Scientist: The target is a DUF3368 domain-containing protein from Bacteroidota.

Target sequence: MLVVSDTSPITNLLQIGQLALLRQVFGQVVMPQTVYDELSELPYQQLLIDSEPWLVVEVPNQLDLVAKLAAELDPGEAEAIALAVELRADYLIIDELKGRHEAELLGLRIVGLLGVLIQAKQAGYIVAVEPLLMDLRAKAGFRIHPTLYKCVLQLAGESA

Starting binder: MSLFEELKKLFKKHGFDVEEIKNLKEIAQFIVKNGQKYFERFKKMVSEMTPQQLSIMRKLLKQ

A model of the two together, with the target as the first chain:
């Protein structure tokens, strides 16, 4: 399975101590150089990412596509989408709505961070999704609309 | 004072049990095993590393 990730899924999982979920669900995850550089601005993130051999860094070669996407998206998102297209990735991990839309127009299959948590539970790597949602809000500043929060719990089989 | 001993002292200062660690490579292995598990402590400890200490740890971890 070939999976490409944007910056924020990695940062958010690091902040709640759950980066290993990406390895468990996907095996190997590829990030573009720009995403690695963004993560490396914080030395403790750099050390933790460098300690994970299943996180692979690659440079997108389709610079025209990168430039086109970068007109509308952050540089990390633009490179992640372009790299996913170039590599014919099975999934792109991305949460930002405009980036998700652009990726879908290019034929990419996408998954968000909350979708990764649901898959992790379904595969038996975590017992419940709700504690991790609470950690994301409390520790990572991840904003989850109340309707989406309930929807995620329902999909995970954790609704009251 | 060696770089190893400086790092070992820094880890101990932040409450990590590193008494059995004998060299820089074993410090790197300790980070692999424990860094995320004790994320807030690790984050604080890394903020006190010198550029030279960071450079060595980064080099060891990428191998």
């Amino acid at each position: 399975m070939l999976v490409v990730s944007d910056t924020s899924p990695i940062t958010n999982l690091l902040q709640i101590g759950q980066l290993a979920l990406l390895r468990q669900v996907f095996g190997q995850v590829v990030m573009p150089q720009t995403v690695y550089d963004e993560l490396s601005e914080l030395p403790y993130q750099q050390l933790l990412i460098d300690s994970e051999p299943w996180l692979v860094v690659e440079v997108p070669n389709q610079l025209d596509l990168v430039a086109k996407l970068a007109a509308e998206l952050d540089p990390g998102e633009a490179e992640a989408i372009a790299l996913a297209v170039e590599l014919r990735a099975d999934y792109l991990i991305i949460d930002e709505l405009k980036g998700r839309h652009e990726a879908e127009l290019l034929g990419l299959r996408i998954v968000g961070l909350l979708g990764v948590l649901i898959q992790a539970k379904q595969a038996g790597y975590i017992v419940a999704v709700e504690p991790l949602l609470m950690d994301l809000r409390a520790k990572a500043g991840f904003r989850i609309h109340p309707t989406l929060y309930k929807c995620v719990l329902q999909l995970a089989g954790e609704s009251a | 004072m060696s770089l190893f001993e400086e790092l070992k002292k820094l880890f101990k200062k932040h409450g990590f049990d590193v008494e059995e660690i004998k060299n820089l490579k074993e410090i790197a292995q300790f980070i692999v095993k424990n860094g995320q598990k004790y994320f807030e402590r690790f984050k604080k400890m890394v903020s006190e590393m010198t550029p030279q200490q960071l450079s060595i740890m980064r080099k060891l971890l990428k191998q």

Colleague: Every structure and binding effect we discuss is a computational prediction, not a measurement.

Scientist: Would you expect F42E/V46G/M49A to loosen the binder's hold on the target?

Colleague: Yes, the predicted hold is far looser, with no reliable placement of the binder. In its third helix, F42 lay against target Y44, L47 and L48, and V46 against P43, Y44 and L47. Loop residue M49 only grazed L47. Less hydrophobic cover and a new charge may be responsible, but the substitutions can't be separated.

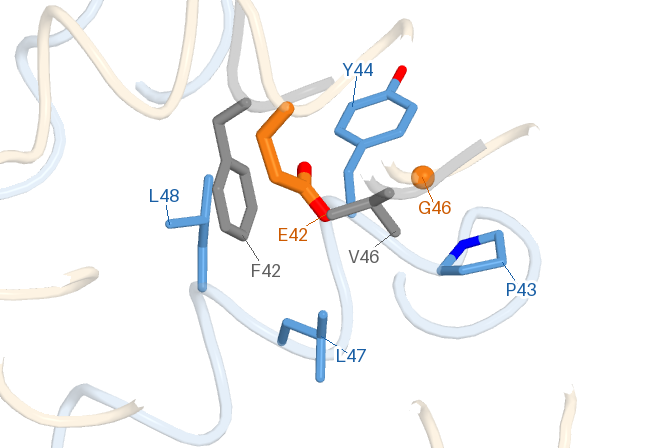
F42E/V46G overlaid on the earlier pose near target P43, Y44, L47 and L48, with old side chains gray, new ones orange and target residues blue. Here and below, any dashes link polar atoms that lie close in one sampled model; the text counts only contacts that most of the models share.

Scientist: Is it true that R58Q would leave binding unaffected?

Colleague: No, predicted binding drops sharply. R58, in the binder's fourth helix, touched target Q46 and formed a salt bridge with D50. The variant has no dependable pose, plausibly because neutral glutamine cannot replace that charge pairing.

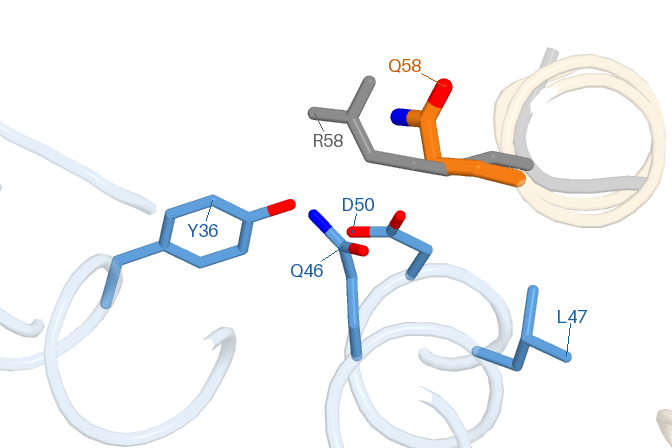
R58Q overlaid on the earlier pose near target Q46 and D50.

Scientist: Is L54V/R58M bad news for binding?

Colleague: Yes, predicted binding suffers, and the pose is uncertain. Valine shortens binder residue 54, which met target P43, while methionine has no charge to offer D50. Either could matter.

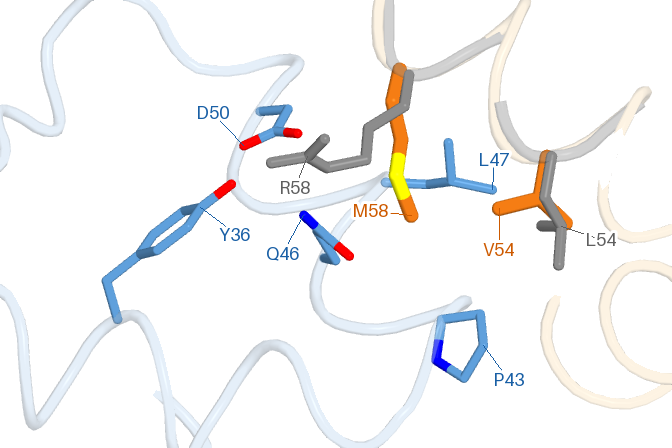
L54V/R58M with target P43, Q46 and D50.

Scientist: Is L61K likely to strengthen binding?

Colleague: No, it is predicted to weaken it, leaving no convincing pose. L61, in the binder's fourth helix, rested against target L47, D50 and S51. Despite the nearby aspartate, a charged side chain may suit this partly hydrophobic spot poorly. The starting binder remains the best design so far.

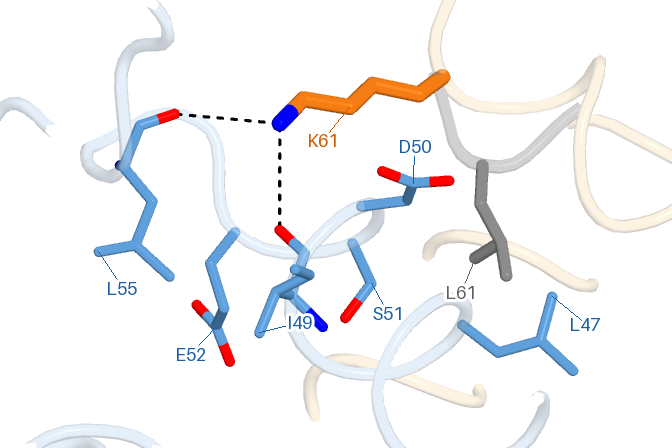
L61K with target L47, D50 and S51.

Scientist: If I'm considering ordering F42G, does it bind better or worse than the best design so far?

Colleague: Far better in the prediction, so it carries forward. Glycine gives up the ring's contacts with target L47 and L48 and only brushes Y44. However, the backbone of binder G35 now hydrogen-bonds to Y44. Binder Q36 also leaves its contacts with target L48, E52 and the L19 side chain for G17 and a hydrogen bond to the Q18 backbone. Perhaps the ring obstructed a better fit, so its loss alone need not explain the first step.

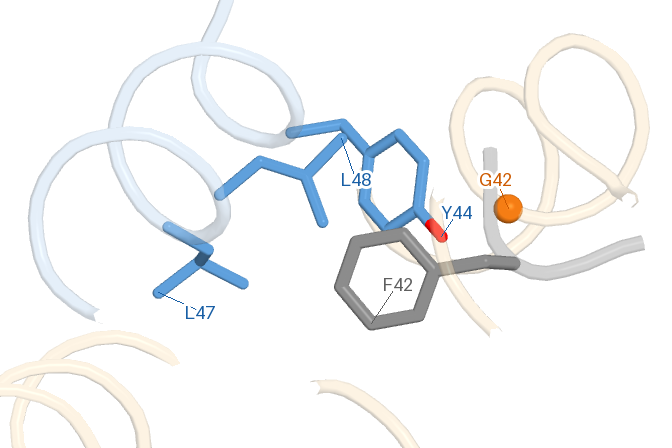
F42G with target Y44, L47 and L48.

Scientist: Would you expect E40F to loosen the hold?

Colleague: Yes, greatly, in a prediction that yields no trustworthy pose. E40, in the binder's third helix, had no stable contact with the target, so lost contacts don't explain this.

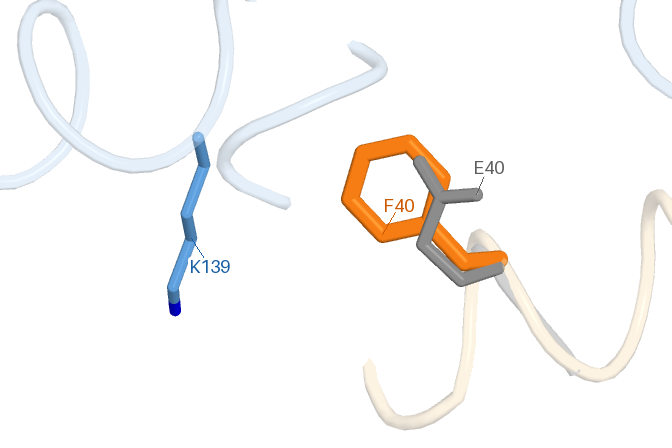
E40F overlaid on the earlier pose near target K139.

Scientist: Would F39I/L54K leave binding unaffected?

Colleague: No, computed binding falls steeply, and the placement is unresolved. Binder F39 nestled among target L14, Q15, L42, Y44 and L48, while binder L54 covered P43 and L47. Isoleucine may fill the first site poorly, and lysine brings charge to the nonpolar second, but neither is isolated.

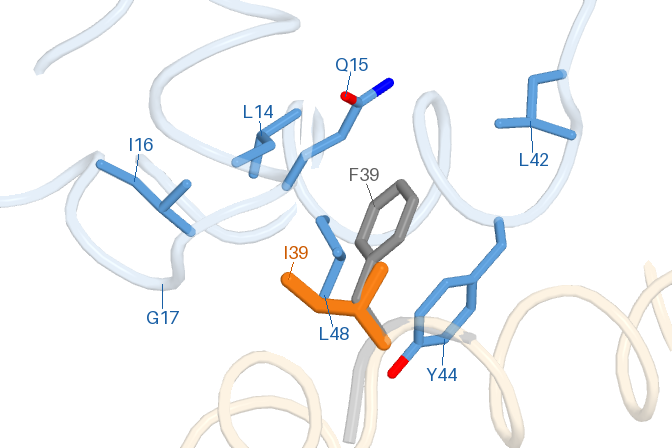
F39I overlaid on the earlier pose near target L14, Q15, L42, Y44 and L48.

Scientist: Is I31L/E40F bad news?

Colleague: Yes, predicted binding suffers badly, with no settled pose. I31, in the binder's second helix, only skimmed target L48. E40F did similar harm alone, so this says little about I31L.

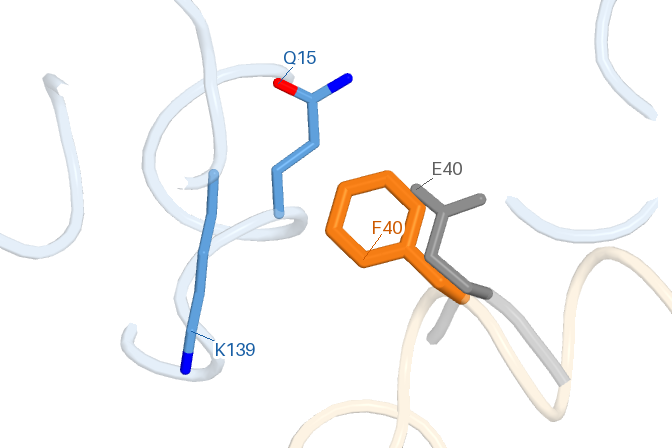
E40F with target Q15 and K139.

Scientist: Is L61V likely to strengthen binding?

Colleague: Yes, the prediction improves, and it joins F42G in the best design so far. Valine keeps leucine's contacts with target L47 and S51 and adds D50, while binder F39 gains target Q45. Given the lysine result, a compact nonpolar side chain seems to suit this position.

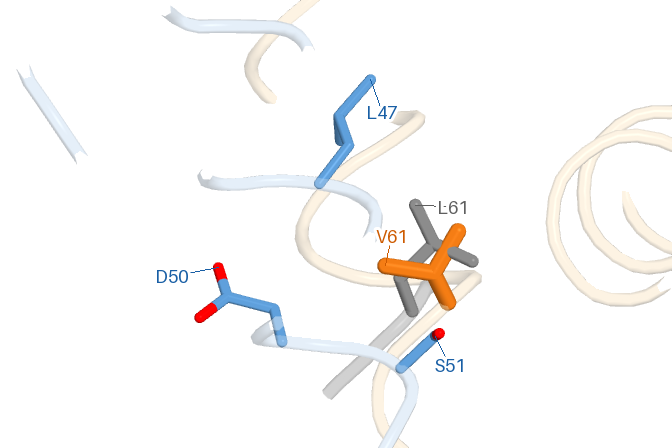
L61V with target L47, D50 and S51.

Scientist: Suppose I order F39Y/M49F. Is it better or worse than the best design so far?

Colleague: Predicted binding is better, and both carry forward. Binder Y39 keeps a ring against target L14, Q15, Y44 and L48, loses L42, and now hydrogen-bonds to Q45. Binder F49 lightly touches L47, where methionine by now had no lasting contact. The new hydroxyl is a plausible contributor, but the credit can't be divided.

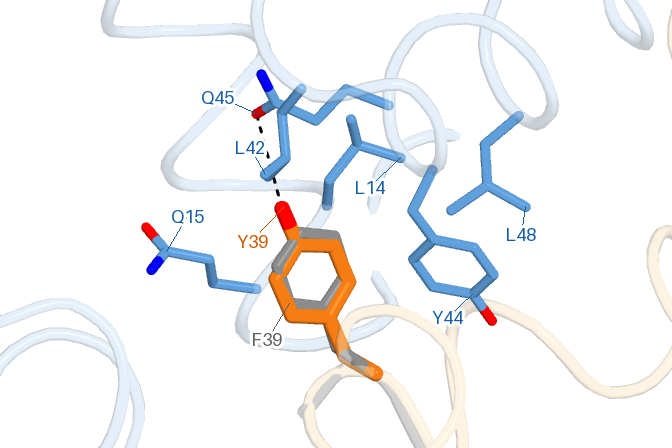
F39Y with target L14, Q15, Y44, Q45 and L48.

Scientist: Would you expect K43Q to loosen the hold?

Colleague: Yes, the modelled hold loosens. K43, in the binder's third helix, lay along target L42 and Y44. Glutamine keeps only Y44, although binder Y39 gains packing against Q45. Lysine's long hydrocarbon stem may fit this surface better.

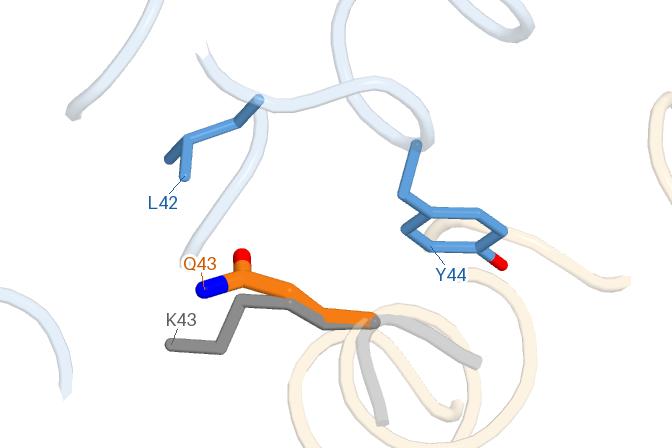
K43Q with target L42 and Y44.

Scientist: Is it true that Q36P would make no difference?

Colleague: No, predicted binding drops. Q36, in the binder's second helix, touched target L14 and G17 and hydrogen-bonded to the backbone of Q18 and L19. Proline just grazes G17, Y44 and L48. It cannot donate hydrogen bonds and may also distort the helix.

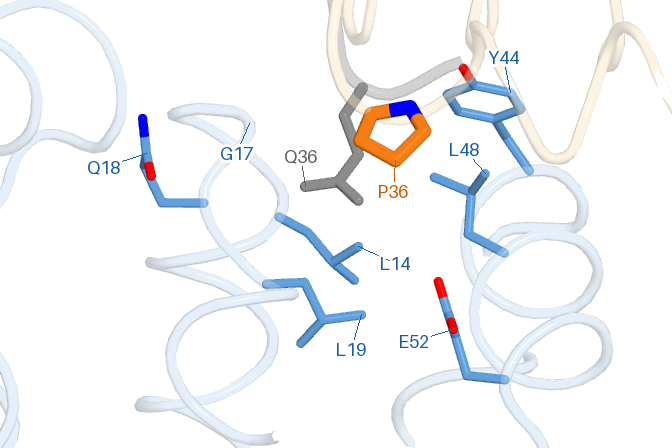
Q36P with target L14, G17, Q18 and L19.

Scientist: Is E40F bad news on the current design?

Colleague: Yes, predicted binding again falls sharply, with no reliable pose. Binder E40 still had no steady partner on the target. Swapping an exposed charge for an oily ring might disturb the binder itself, though that is speculation.

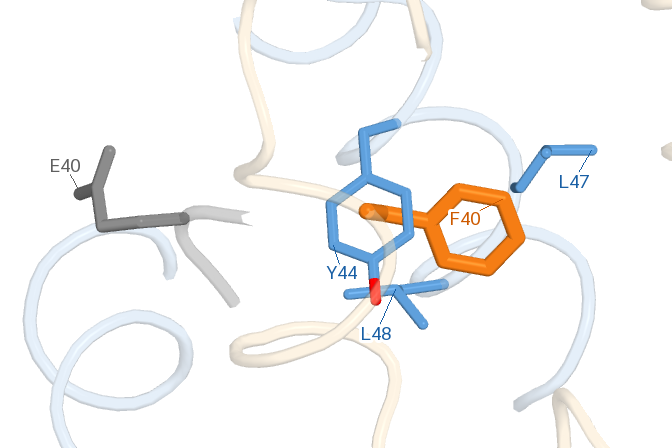
E40F overlaid on the earlier pose, with target Y44, L47 and L48.

Scientist: Is Y38L/F49Y likely to strengthen binding?

Colleague: No, it is predicted to weaken it greatly. Both are binder loop positions. Before and after, 38 brushes target Y44 and 49 brushes L47, so the contacts leave the drop unexplained.

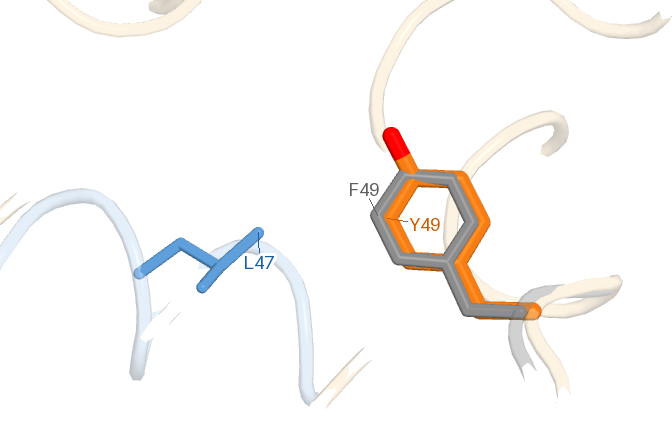
F49Y with target L47.

Scientist: If I ordered K25A/G35Q/K43E, should I expect better or worse binding?

Colleague: Much worse, by prediction. Binder position 25 stays out of contact. Q35 meets target L48 but lacks glycine's backbone hydrogen bond to Y44, and E43 keeps Y44 but loses L42. Binder Q36 also loses target L14 and its bonds to the Q18 and L19 backbone. A side chain at 35 may crowd the interface, although the charge reversal at 43 could also hurt.

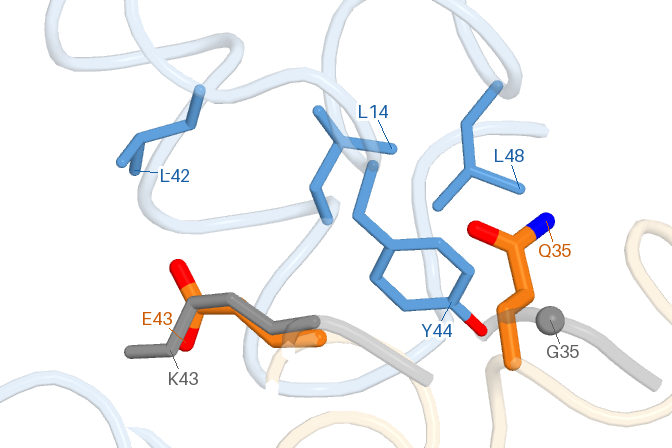
G35Q/K43E with target L14, L42, Y44 and L48.

Scientist: Would you expect K43R/R58N to loosen the hold?

Colleague: Yes, the computed hold is far looser. Binder N58 still meets target Q46 and L47, but arginine's salt bridge to D50 and hydrogen bond to Y36 are gone. Binder R43 keeps Y44 and loses L42 despite being long and positive, so lysine's particular shape may matter. Neither substitution is isolated, but the result echoes the earlier replacements of R58.

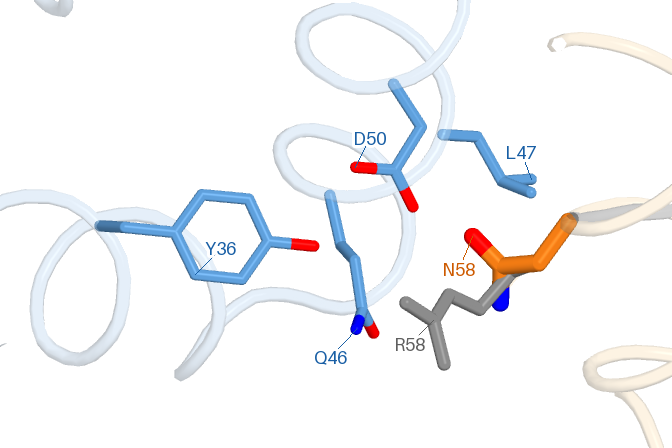
R58N with target Y36, Q46, L47 and D50.

Scientist: Would H14Y/N34Q/Y38N leave binding unaffected?

Colleague: No, predicted binding rises, making this the best design so far. Position 14, in the binder's first helix, stays out of contact. Binder Q34 gains a light touch on target Y44, and N38 gives one up. Binder I31 now rests against Y44 and hydrogen-bonds to it through its backbone, while binder Q36 loses L14, G17 and the bond to Q18. A closer fit around Y44 may outweigh those losses, but no single substitution can be credited.

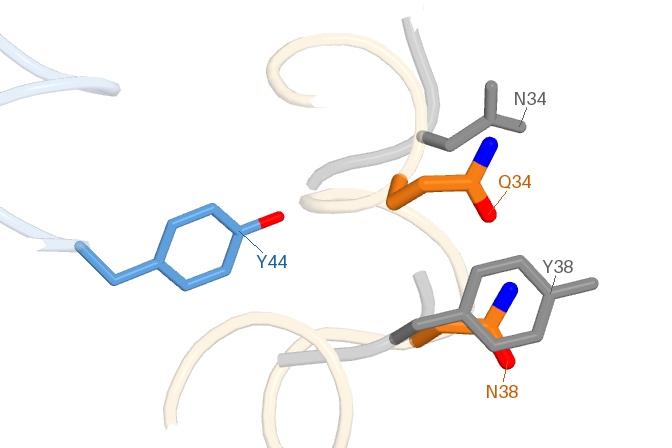
N34Q/Y38N with target Y44.

Scientist: Is V46S bad news?

Colleague: Yes, predicted binding suffers. Binder V46 sat against target P43, Y44 and L47. Serine keeps the first two and hydrogen-bonds to the Y44 backbone, but loses L47, which binder F49 now leans against. Nonpolar packing seems to be worth more here than that bond.

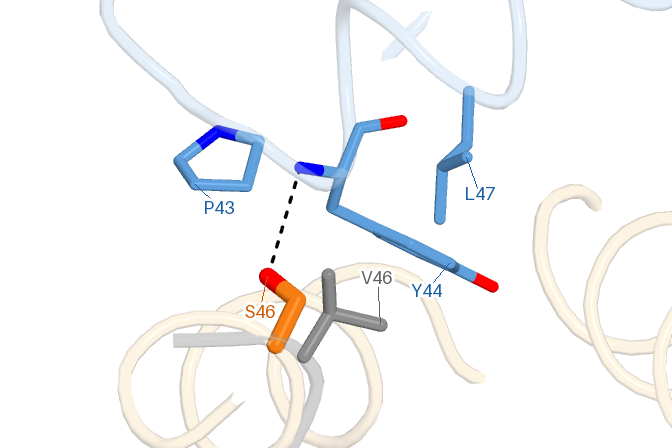
V46S with target P43, Y44 and L47.

Scientist: Which design comes out best overall?

Colleague: The one carrying H14Y/N34Q/Y38N/F39Y/F42G/M49F/L61V. It is predicted to bind far better than the start, with a confidently modelled interface.

Final binder: MSLFEELKKLFKKYGFDVEEIKNLKEIAQFIVKQGQKNYERGKKMVSEFTPQQLSIMRKLVKQ

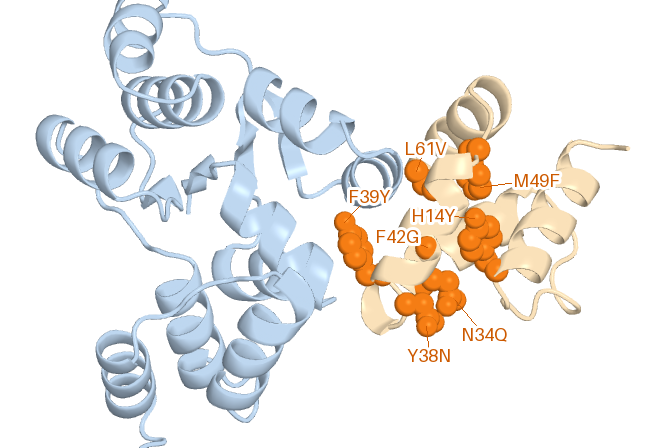
The final complex, with the target pale blue, the binder pale orange and side chains that differ from the start as orange spheres.

Scientist: What does this target want from a binder?

Colleague: The predictions favor a close fit along the target helix from P43 to S51. Target Y44 takes backbone hydrogen bonds from binder I31 and G35, with Y39, K43 and V46 around its ring. They favor glycine at binder position 42, lysine at 43, and probably glycine at 35 and an aromatic at 39 facing target L14, Q15 and L48.

Nonpolar binder residues V46, L54 and M57 cover target L47, and compact V61 fits beside D50 and S51. Arginine is favored at binder position 58, pairing with target D50 and hydrogen-bonding to Y36.

In the binder, the predictions argue against removing that arginine, or placing serine at 46, lysine at 61 or proline at 36. They also consistently disfavor phenylalanine at 40, even though the glutamate there makes no steady contact with the target.